The target was a eukaryotic peptidyl-prolyl cis-trans isomerase, an enzyme that speeds rotation about the peptide bond preceding proline. The site covered one face of a helix and the neighboring loop and strands, and the binder was a nanobody (VHH). Every structure and binding effect described here came from computation, not measurement.

Target sequence: MSEVRASHLLVKHQGSRRPASWRDPEGAVITKRSKAAALDELEAYREQIESGAVTFADLAAKVSDCSSAKHGGDLGFFGPGKMQKAFEDGAFALQVGEMSGVIDSDSGVHIILRTA

Starting nanobody: QVQLVESGGALVQPGGSLRLSCAASGRSIIPYSMRWYRQAPGKEREWVAYIRNRKGSTLYEDSVKGRFTISRDDARNTVYLQMNSLKPEDTAVYYCAAILFTPTSKTVYWGQGTQVTVSS

The two are predicted to dock like this:
């Protein structure tokens, strides 16, 4: 297939291209969050999801720094060339139902769940 | 519970290479996220590299990307840092850390450190 459907959970940090989000519109938190701290947050979120304590969608809706949070992190279907390269490579490497390791992009650090 | 011992630190010339090892004992490192940090004289300890538990996703601090490679050998209970193209600014004590995340907590174990000096 030339398309995948995926969701993501994004944690922004002081080095993100746009260090603000719907949850932090002034960037008061994001501009003070180091990349290492964002990694710690993301790893904690991944463990919550892997343990079954929370679903990917519910957690992304609560904490993701992307506007896709309002849809549980869902980005819909996309093909090659539509997303940042690191994100695209991460998403296309997954089987359906698989969650990625940490993906580092200009937007911040992500985990990706391939849904289709 | 997890005890970490770093080794491999040495004096090297600029442009040289070193491989650091972090040998773990007490428990398997399989469930742990493993990282390297460094602390130069008079500076705060800074994160350098990360390798995820189980599947080996990696991440690097920007100044070391392309030069440093973290790896893990879970069977030998050991983590490595391959350092190439070393620069004087890489001079520091390098620390290994094992981090266990649970849904509600984070536990960190630190090694004692190994000295890397990059100098003519």
């Amino acid at each position: 297939m030339s398309e995948v459907r995926a969701s993501h959970l994004l944690v922004k940090h002081q080095g993100s291209r746009r260090p603000a989000s719907w949850r932090d519109p002034e960037g008061a938190v994001i501009t003070k969050r180091s990349k290492a701290a964002a990694l710690d947050e993301l790893e904690a979120y991944r463990e919550q999801i892997e343990s079954g304590a929370v679903t990917f969608a519910d957690l992304a809706a609560k904490v993701s720094d992307c506007s896709s949070a309002k849809h549980g992190g869902d980005l819909g279907f996309f093909g090659p060339g539509k997303m940042q390269k690191a994100f695209e490579d991460g998403a296309f490497a997954l089987q359906v139902g698989e969650m990625s390791g940490v993906i580092d992009s200009d937007s911040g650090v992500h985990i990706i769940l391939r849904t289709a | 519970q997890v005890q970490l011992v770093e080794s491999g630190g040495a004096l090297v010339q600029p442009g040289g290479s070193l491989r650091l090892s972090c040998a773990a004992s007490g428990r398997s490192i399989i469930p742990y996220s493993m990282r390297w940090y460094r602390q130069a004289p008079g500076k705060e300890r800074e994160w350098v590299a990360y390798i995820r538990n189980r599947k080996g996703s990696t991440l690097y601090e920007d100044s070391v990307k392309g030069r440093f490679t973290i790896s893990r050998d879970d069977a030998r209970n050991t983590v490595y840092l391959q350092m190439n193209s070393l620069k004087p600014e890489d001079t520091a004590v390098y620390y290994c850390a094992a981090i266990l995340f649970t849904p509600t907590s984070k536990t960190v174990y630190w090694g004692q450190g190994t000295q890397v000096t990059v100098s003519s």

Numbering is sequential along each chain and follows no antibody scheme. In the starting model, the nanobody's Ser33 and Tyr50 hydrogen-bonded to target Glu43, while its Trp47, Tyr50, Leu59 and Phe101 lay against the helix. Salt bridges joined binder Arg35 to target Asp40 and Glu43, binder Lys106 to Asp40, binder Asp62 to Lys35, and binder Lys55 to Glu98. This design was the first running best.

Round 1 combined S57G+F101V, and predicted binding was weaker. Ser57 in CDR2 had hydrogen-bonded to the backbone of target Val102, and Phe101 in CDR3 had covered target Asp40, Glu43, Ala44 and Glu47. Glycine has no hydroxyl and valine is much smaller than phenylalanine, so either could have been responsible. The variant could not be placed reliably on the target.

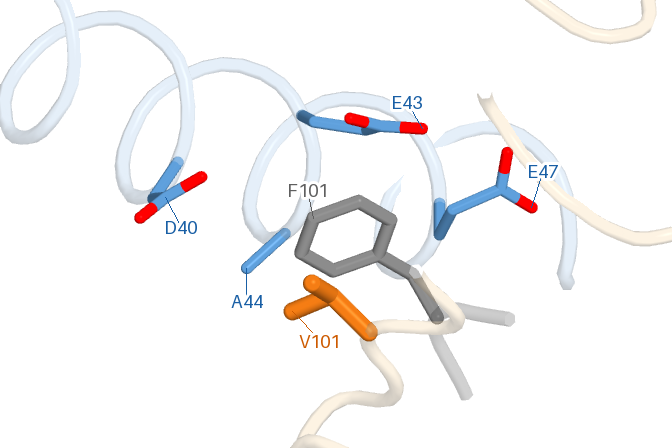
F101V beside target Asp40, Glu43, Ala44 and Glu47, with the old side chain gray, the new one orange and target residues blue. The close-ups each come from a single predicted structure, whose polar contacts are dashed; the text follows the consensus of the predictions, so the two can differ.

In round 2, S57M had a negative predicted effect. No trustworthy pose emerged, but methionine cannot reproduce serine's hydroxyl bond to target Val102, and its length may be awkward so close to the loop backbone.

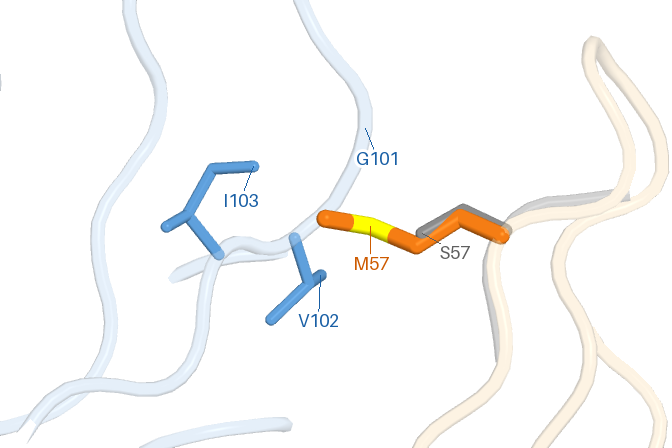
S57M laid onto the earlier design's pose, near target Gly101, Val102 and Ile103.

Round 3 tried F101N, and computed binding went down. The new complex was too uncertain to read contacts from. The phenyl ring had offered a broad surface to target Ala44 and the acidic residues around it, whose side chains have nonpolar stems, and a small polar amide probably could not replace that.

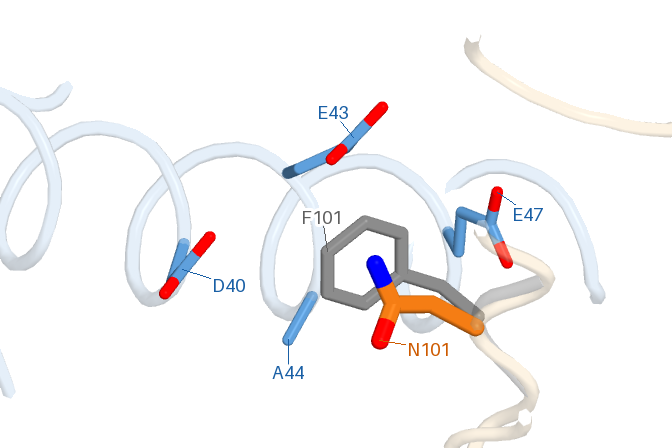
F101N with target Asp40, Glu43, Ala44 and Glu47.

With L59M in round 4, predicted binding was about the same. This CDR2 leucine had touched target Lys35, Leu39 and Asp104. Methionine kept Lys35 and Asp104 and exchanged Leu39 for Val102 and Val109, apparently an even trade of hydrophobic surface. Leucine was retained.

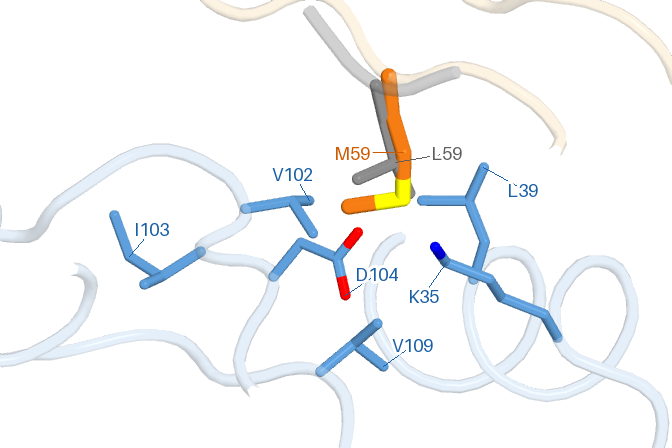
L59M among target Lys35, Leu39, Val102, Asp104 and Val109.

Round 5, S57T+I99V, was predicted to weaken binding. Threonine keeps a hydroxyl but adds a methyl branch, which might crowd the approach to the backbone of target Val102. Ile99 in CDR3 had made no consistent target contact. With no dependable pose, this round alone could not separate the substitutions.

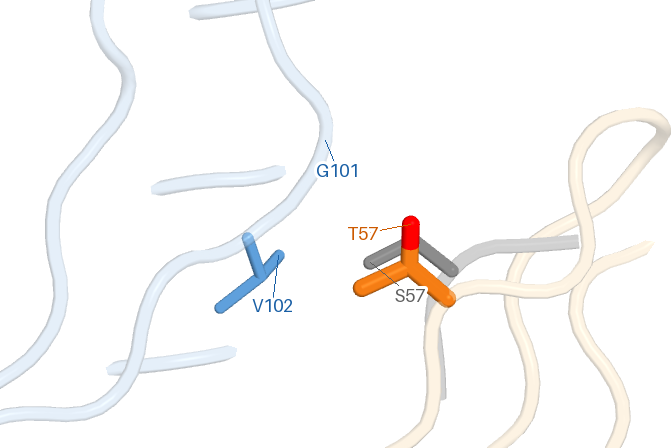
S57T next to target Gly101 and Val102.

Round 6 paired F101N+P103K, which was expected to hurt. Pro103 in CDR3 had only grazed target Glu47, Gln48 and Ser51. A lysine there could in principle pair with Glu47, but the binding geometry was unresolved, and it did not rescue a design lacking the Phe101 ring.

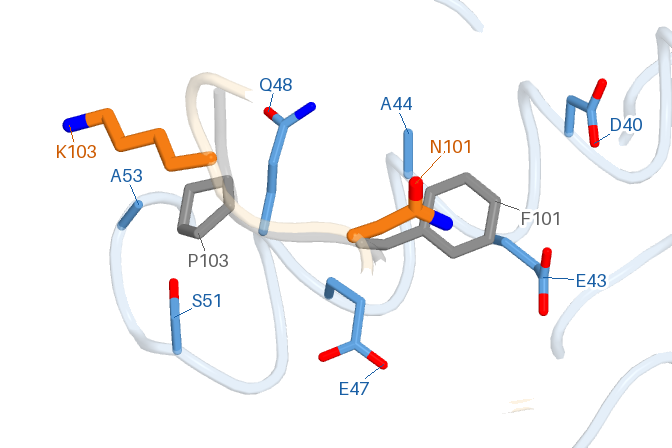
F101N+P103K with target Asp40, Glu43, Ala44, Glu47, Gln48 and Ser51.

For F101V+P103N in round 7, the predicted effect was negative. Valine is hydrophobic but cannot span as much helix as phenylalanine, and removing proline may have loosened CDR3. Both explanations were tentative, since the model settled on no convincing arrangement. The starting design remained the running best.

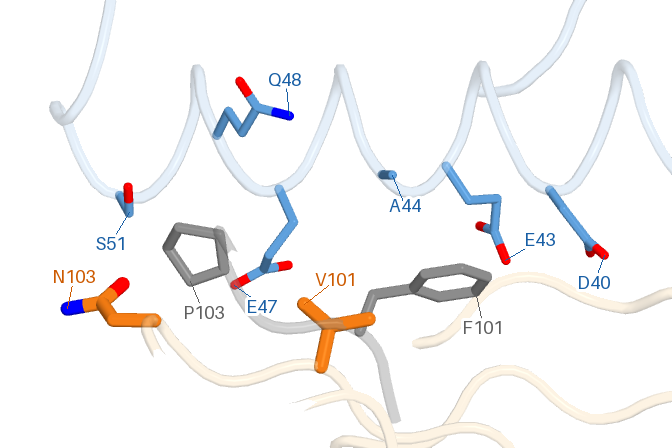
F101V+P103N laid onto the earlier design's pose, with target Asp40, Glu43, Ala44, Glu47, Gln48 and Ser51.

Round 8 tested I99V alone, and predicted binding was much stronger. Neither isoleucine nor valine made lasting contact with the target, so direct contacts did not explain the gain. Elsewhere, binder Leu59 picked up target Val102 and Val109, suggesting that the smaller side chain let the nanobody seat differently. The result also pointed to S57T as the likely liability in round 5. I99V was carried forward in the new running best.

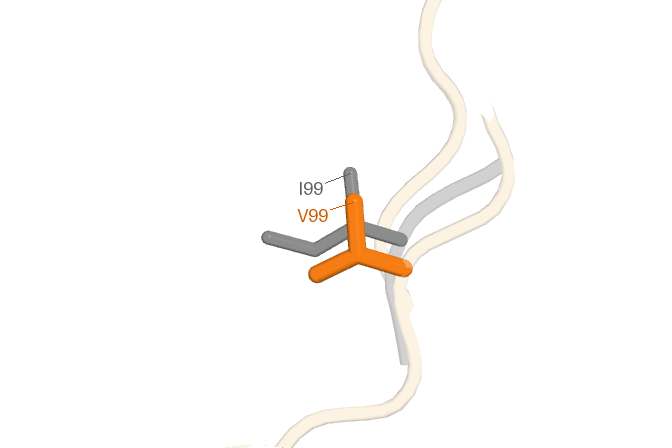
I99V, with no target residue close enough to be drawn.

In round 9, R35K+L59I made computed binding go down. Lysine at CDR1 position 35 preserved arginine's salt bridge to target Asp40. Isoleucine at 59 still met target Leu39, Val102 and Asp104 but no longer Lys35 or Val109, and binder Tyr50 lost touch with Leu39. Branching nearer the backbone may have fitted this patch less well, though the lysine could also have contributed.

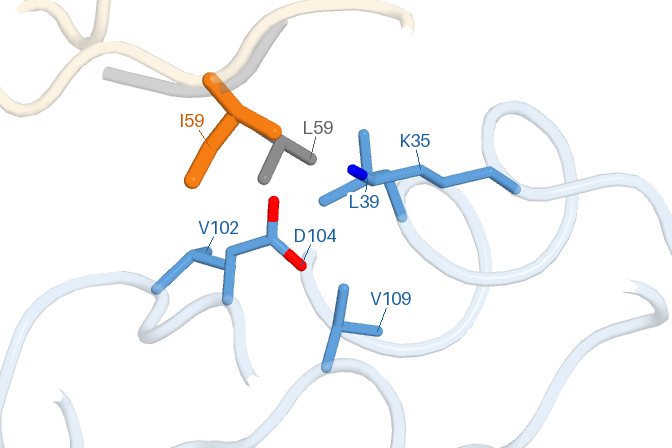
L59I with target Lys35, Leu39, Val102, Asp104 and Val109.

Round 10 introduced I30S, with a roughly neutral predicted effect. This CDR1 position did not engage the target consistently with either side chain, which probably explained its tolerance. Binder Phe101 lost its contact with target Glu47 at no evident cost. The substitution was not kept.

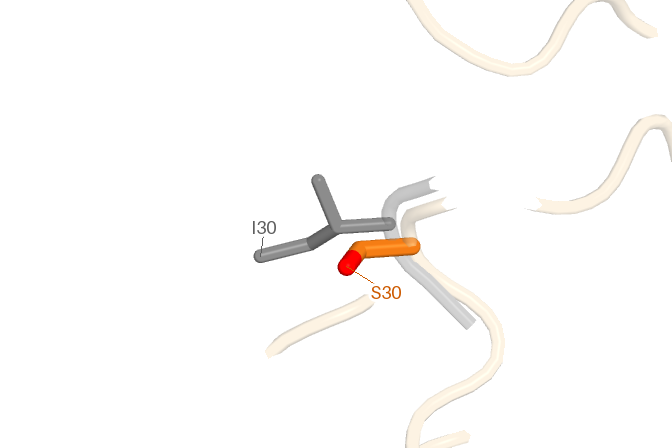
I30S, with no target residue near enough to show.

Round 11 brought R52E+L100R, and computed binding went up sharply. Arg52 in CDR2 had sat close to target Arg46, positive against positive, and glutamate replaced that repulsion with a salt bridge. Binder Arg54 gained a salt bridge to target Glu47, although it also approached Arg46, and binder Lys55 settled against target Glu98. Position 100 in CDR3 had no persistent target contact before or after. The charge reversal was therefore the more plausible cause, but it was never tested alone. Both substitutions joined I99V in the running best.

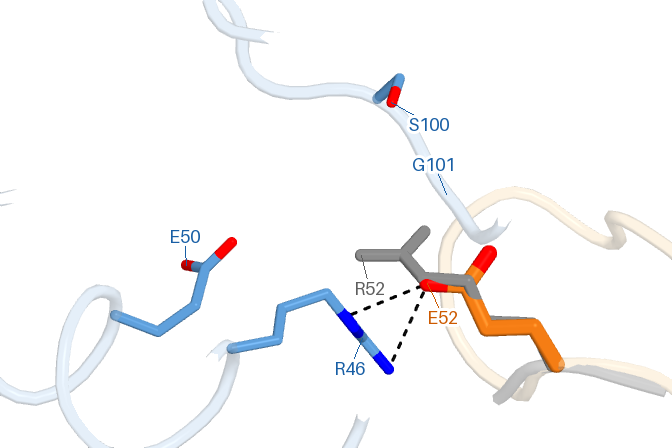
R52E with target Arg46, Glu50, Ser100 and Gly101.

After R54K+P103S in round 12, predicted binding was essentially unchanged. Arg54 in CDR2 had bridged to target Glu47 and Glu50 while lying near Arg46. Lysine kept Glu50 and gave up both the Glu47 attraction and the Arg46 repulsion, which may have cancelled out. Serine at 103, like proline, only skimmed the target. Neither was adopted.

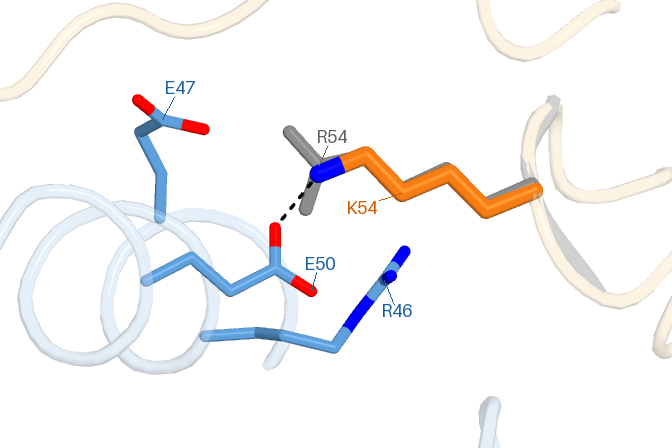
R54K near target Arg46, Glu47 and Glu50.

K55F, in round 13, was predicted to weaken binding. Lys55 in CDR2 had rested against target Glu98 and Gly101 and formed a salt bridge with Glu98. Phenylalanine lay against target Arg46, Ser100 and Gly101, which apparently did not repay the lost charge pair. The hydrogen bond to the target's Val102 backbone also passed from binder Ser57 to Glu52, and binder Leu59 lost target Lys35 and Val109.

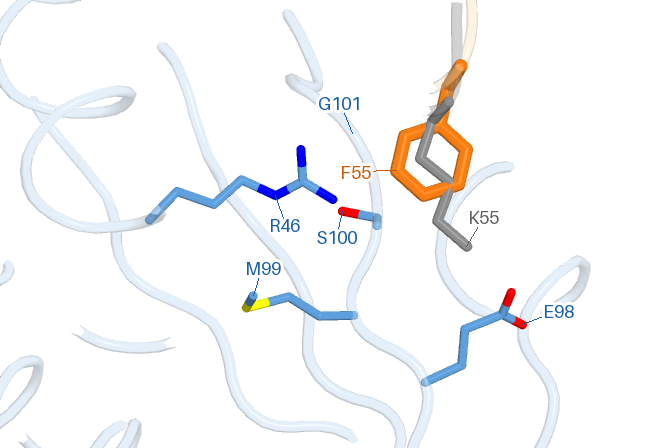
K55F with target Arg46, Glu98, Met99, Ser100 and Gly101.

Round 14 combined K55N+F101Y, and the predicted effect was negative. Asparagine gave up the salt bridge to target Glu98 and hardly reached the loop, while binder Ser57 lost its bond to Val102. Tyrosine stayed on target Glu43, Ala44 and Glu47 and hydrogen-bonded to the side chain and backbone of Asp40. The contacts made position 55 the likelier cause, leaving tyrosine's own effect unknown.

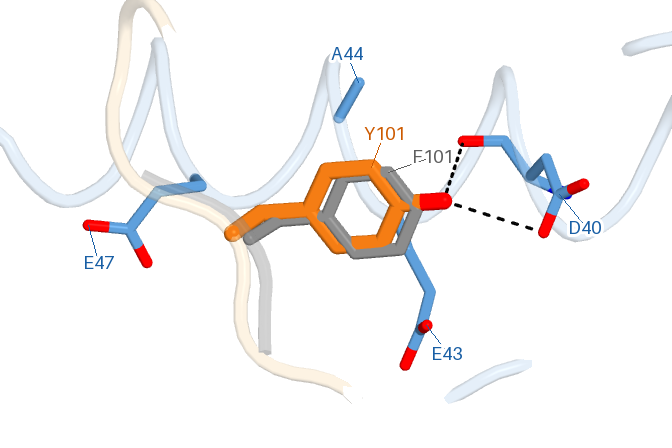
F101Y against target Asp40, Glu43, Ala44 and Glu47.

In round 15, computed binding went down with K55P. Proline held no stable target contact, so the Glu98 salt bridge was again missing. Its constrained backbone may also have reshaped CDR2, since binder Arg54 lost its bridge to target Glu47 and binder Leu59 came away from target Lys35 and Leu39.

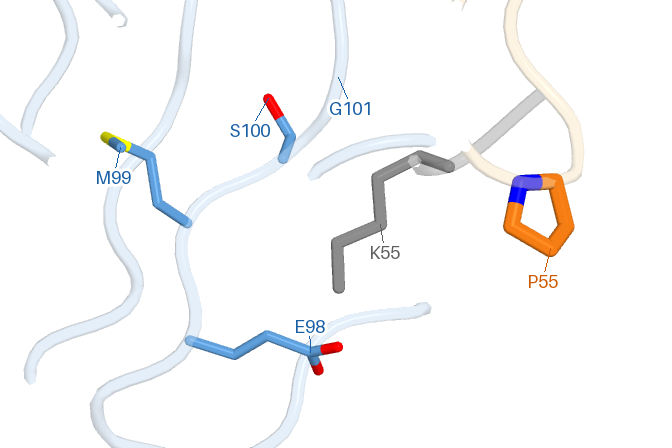
K55P beside target Glu98, Met99, Ser100 and Gly101.

Round 16 tried Y50K, and predicted binding was much weaker. Tyr50 in CDR2 had lain across target Leu39, Glu43 and Val102, spanning helix and loop, while hydrogen-bonding to Glu43. Lysine formed a salt bridge with Glu43 but lost the packing. Binder Ser57 and Leu59 also shed contacts, although Glu52 gained some on the loop. An added charge pair seemed a poor exchange for covering this hydrophobic patch.

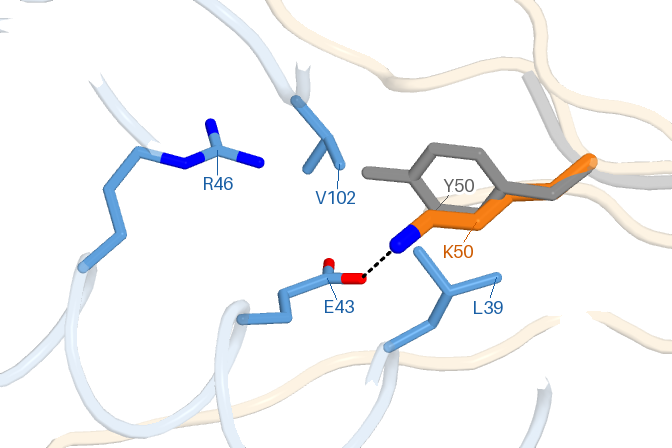
Y50K with target Leu39, Glu43, Arg46 and Val102.

Y50M+L59F, in round 17, had a large negative predicted effect. Methionine reached target Leu39 and Glu43 but not Val102, and phenylalanine at 59 lost target Lys35 and Val109. The hydrogen bonds from binder Ser33 and Ser57 disappeared too. Both new residues were hydrophobic, so shape probably mattered, though the cost could not be divided between them.

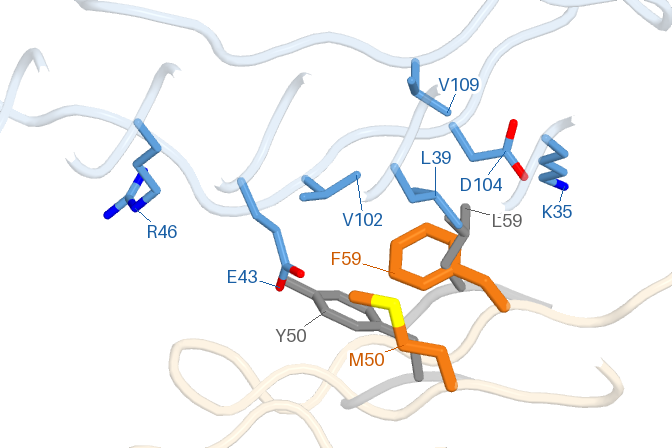
Y50M+L59F among target Lys35, Leu39, Glu43, Val102, Asp104 and Val109.

Round 18 made the substitution Y50F, and computed binding held about level. Phenylalanine lost the hydrogen bond to target Glu43 but preserved the packing against Leu39, Glu43 and Val102. Set beside the lysine and methionine variants, this suggested that the ring mattered much more than its hydroxyl. Tyrosine stayed in the running best.

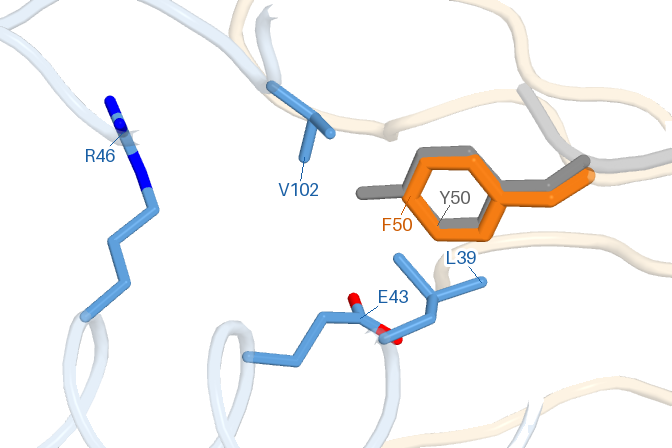
Y50F with target Leu39, Glu43, Arg46 and Val102.

In round 19, N53Q left predicted binding much as it was. Asn53 in CDR2 had no regular partner on the target, and the longer glutamine merely brushed target Glu43, presumably too lightly to matter. It was not carried forward.

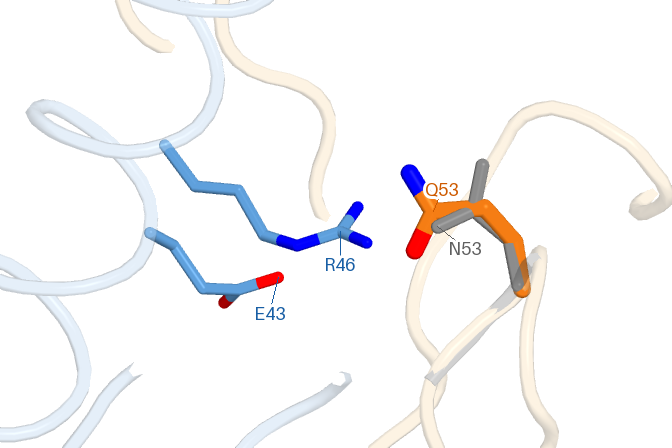
N53Q near target Glu43 and Arg46.

The best design overall was the one from round 11, carrying R52E+I99V+L100R. Its predicted binding was much stronger than that of the starting nanobody, and its interface was modelled with confidence.

Final nanobody: QVQLVESGGALVQPGGSLRLSCAASGRSIIPYSMRWYRQAPGKEREWVAYIENRKGSTLYEDSVKGRFTISRDDARNTVYLQMNSLKPEDTAVYYCAAVRFTPTSKTVYWGQGTQVTVSS

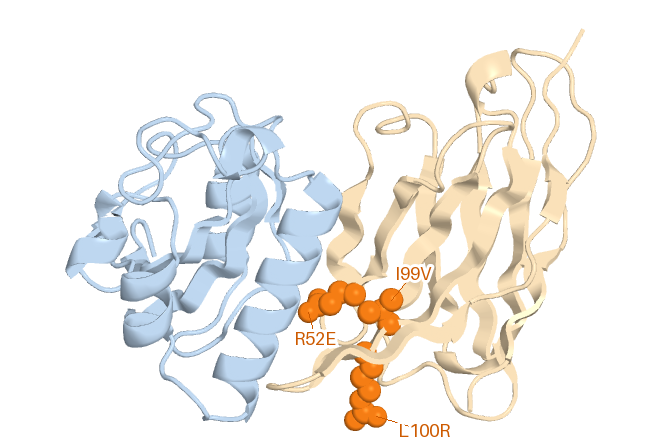
The whole final complex, with the target pale blue, the binder pale orange and the side chains of R52E+I99V+L100R as orange spheres.

For this target, the predictions favored well-fitted hydrophobic side chains surrounded by complementary charges. On the binder, that meant tyrosine or phenylalanine at 50 over target Leu39 and Val102, phenylalanine at 101 on the helix around Ala44, and leucine at 59, where methionine was also tolerated in the starting design. Serine was preferred at 57, against the target's Val102 backbone. Away from direct contact, valine was strongly favored over isoleucine at 99.

Among the charges, the predictions favored lysine at 55 facing target Glu98 and glutamate at 52 facing target Arg46, with the caveat that Glu52 arrived together with Arg100. Binder Ser33, Arg35, Arg54 and Lys106 met the helix's acidic residues. In the framework, Trp47, Tyr60 and Asp62 gathered around target Lys35, and binder Lys65 paired with target Asp104, though these framework positions were never varied.

The choices to avoid, as modelled, were lysine in place of the ring at 50, a small side chain at 101, extra bulk at 57, loss of the positive charge at 55 and, probably, a positive charge at 52. Binder positions 30 and 53 tolerated the substitutions tried, as did 54 and 103 when changed together to lysine and serine.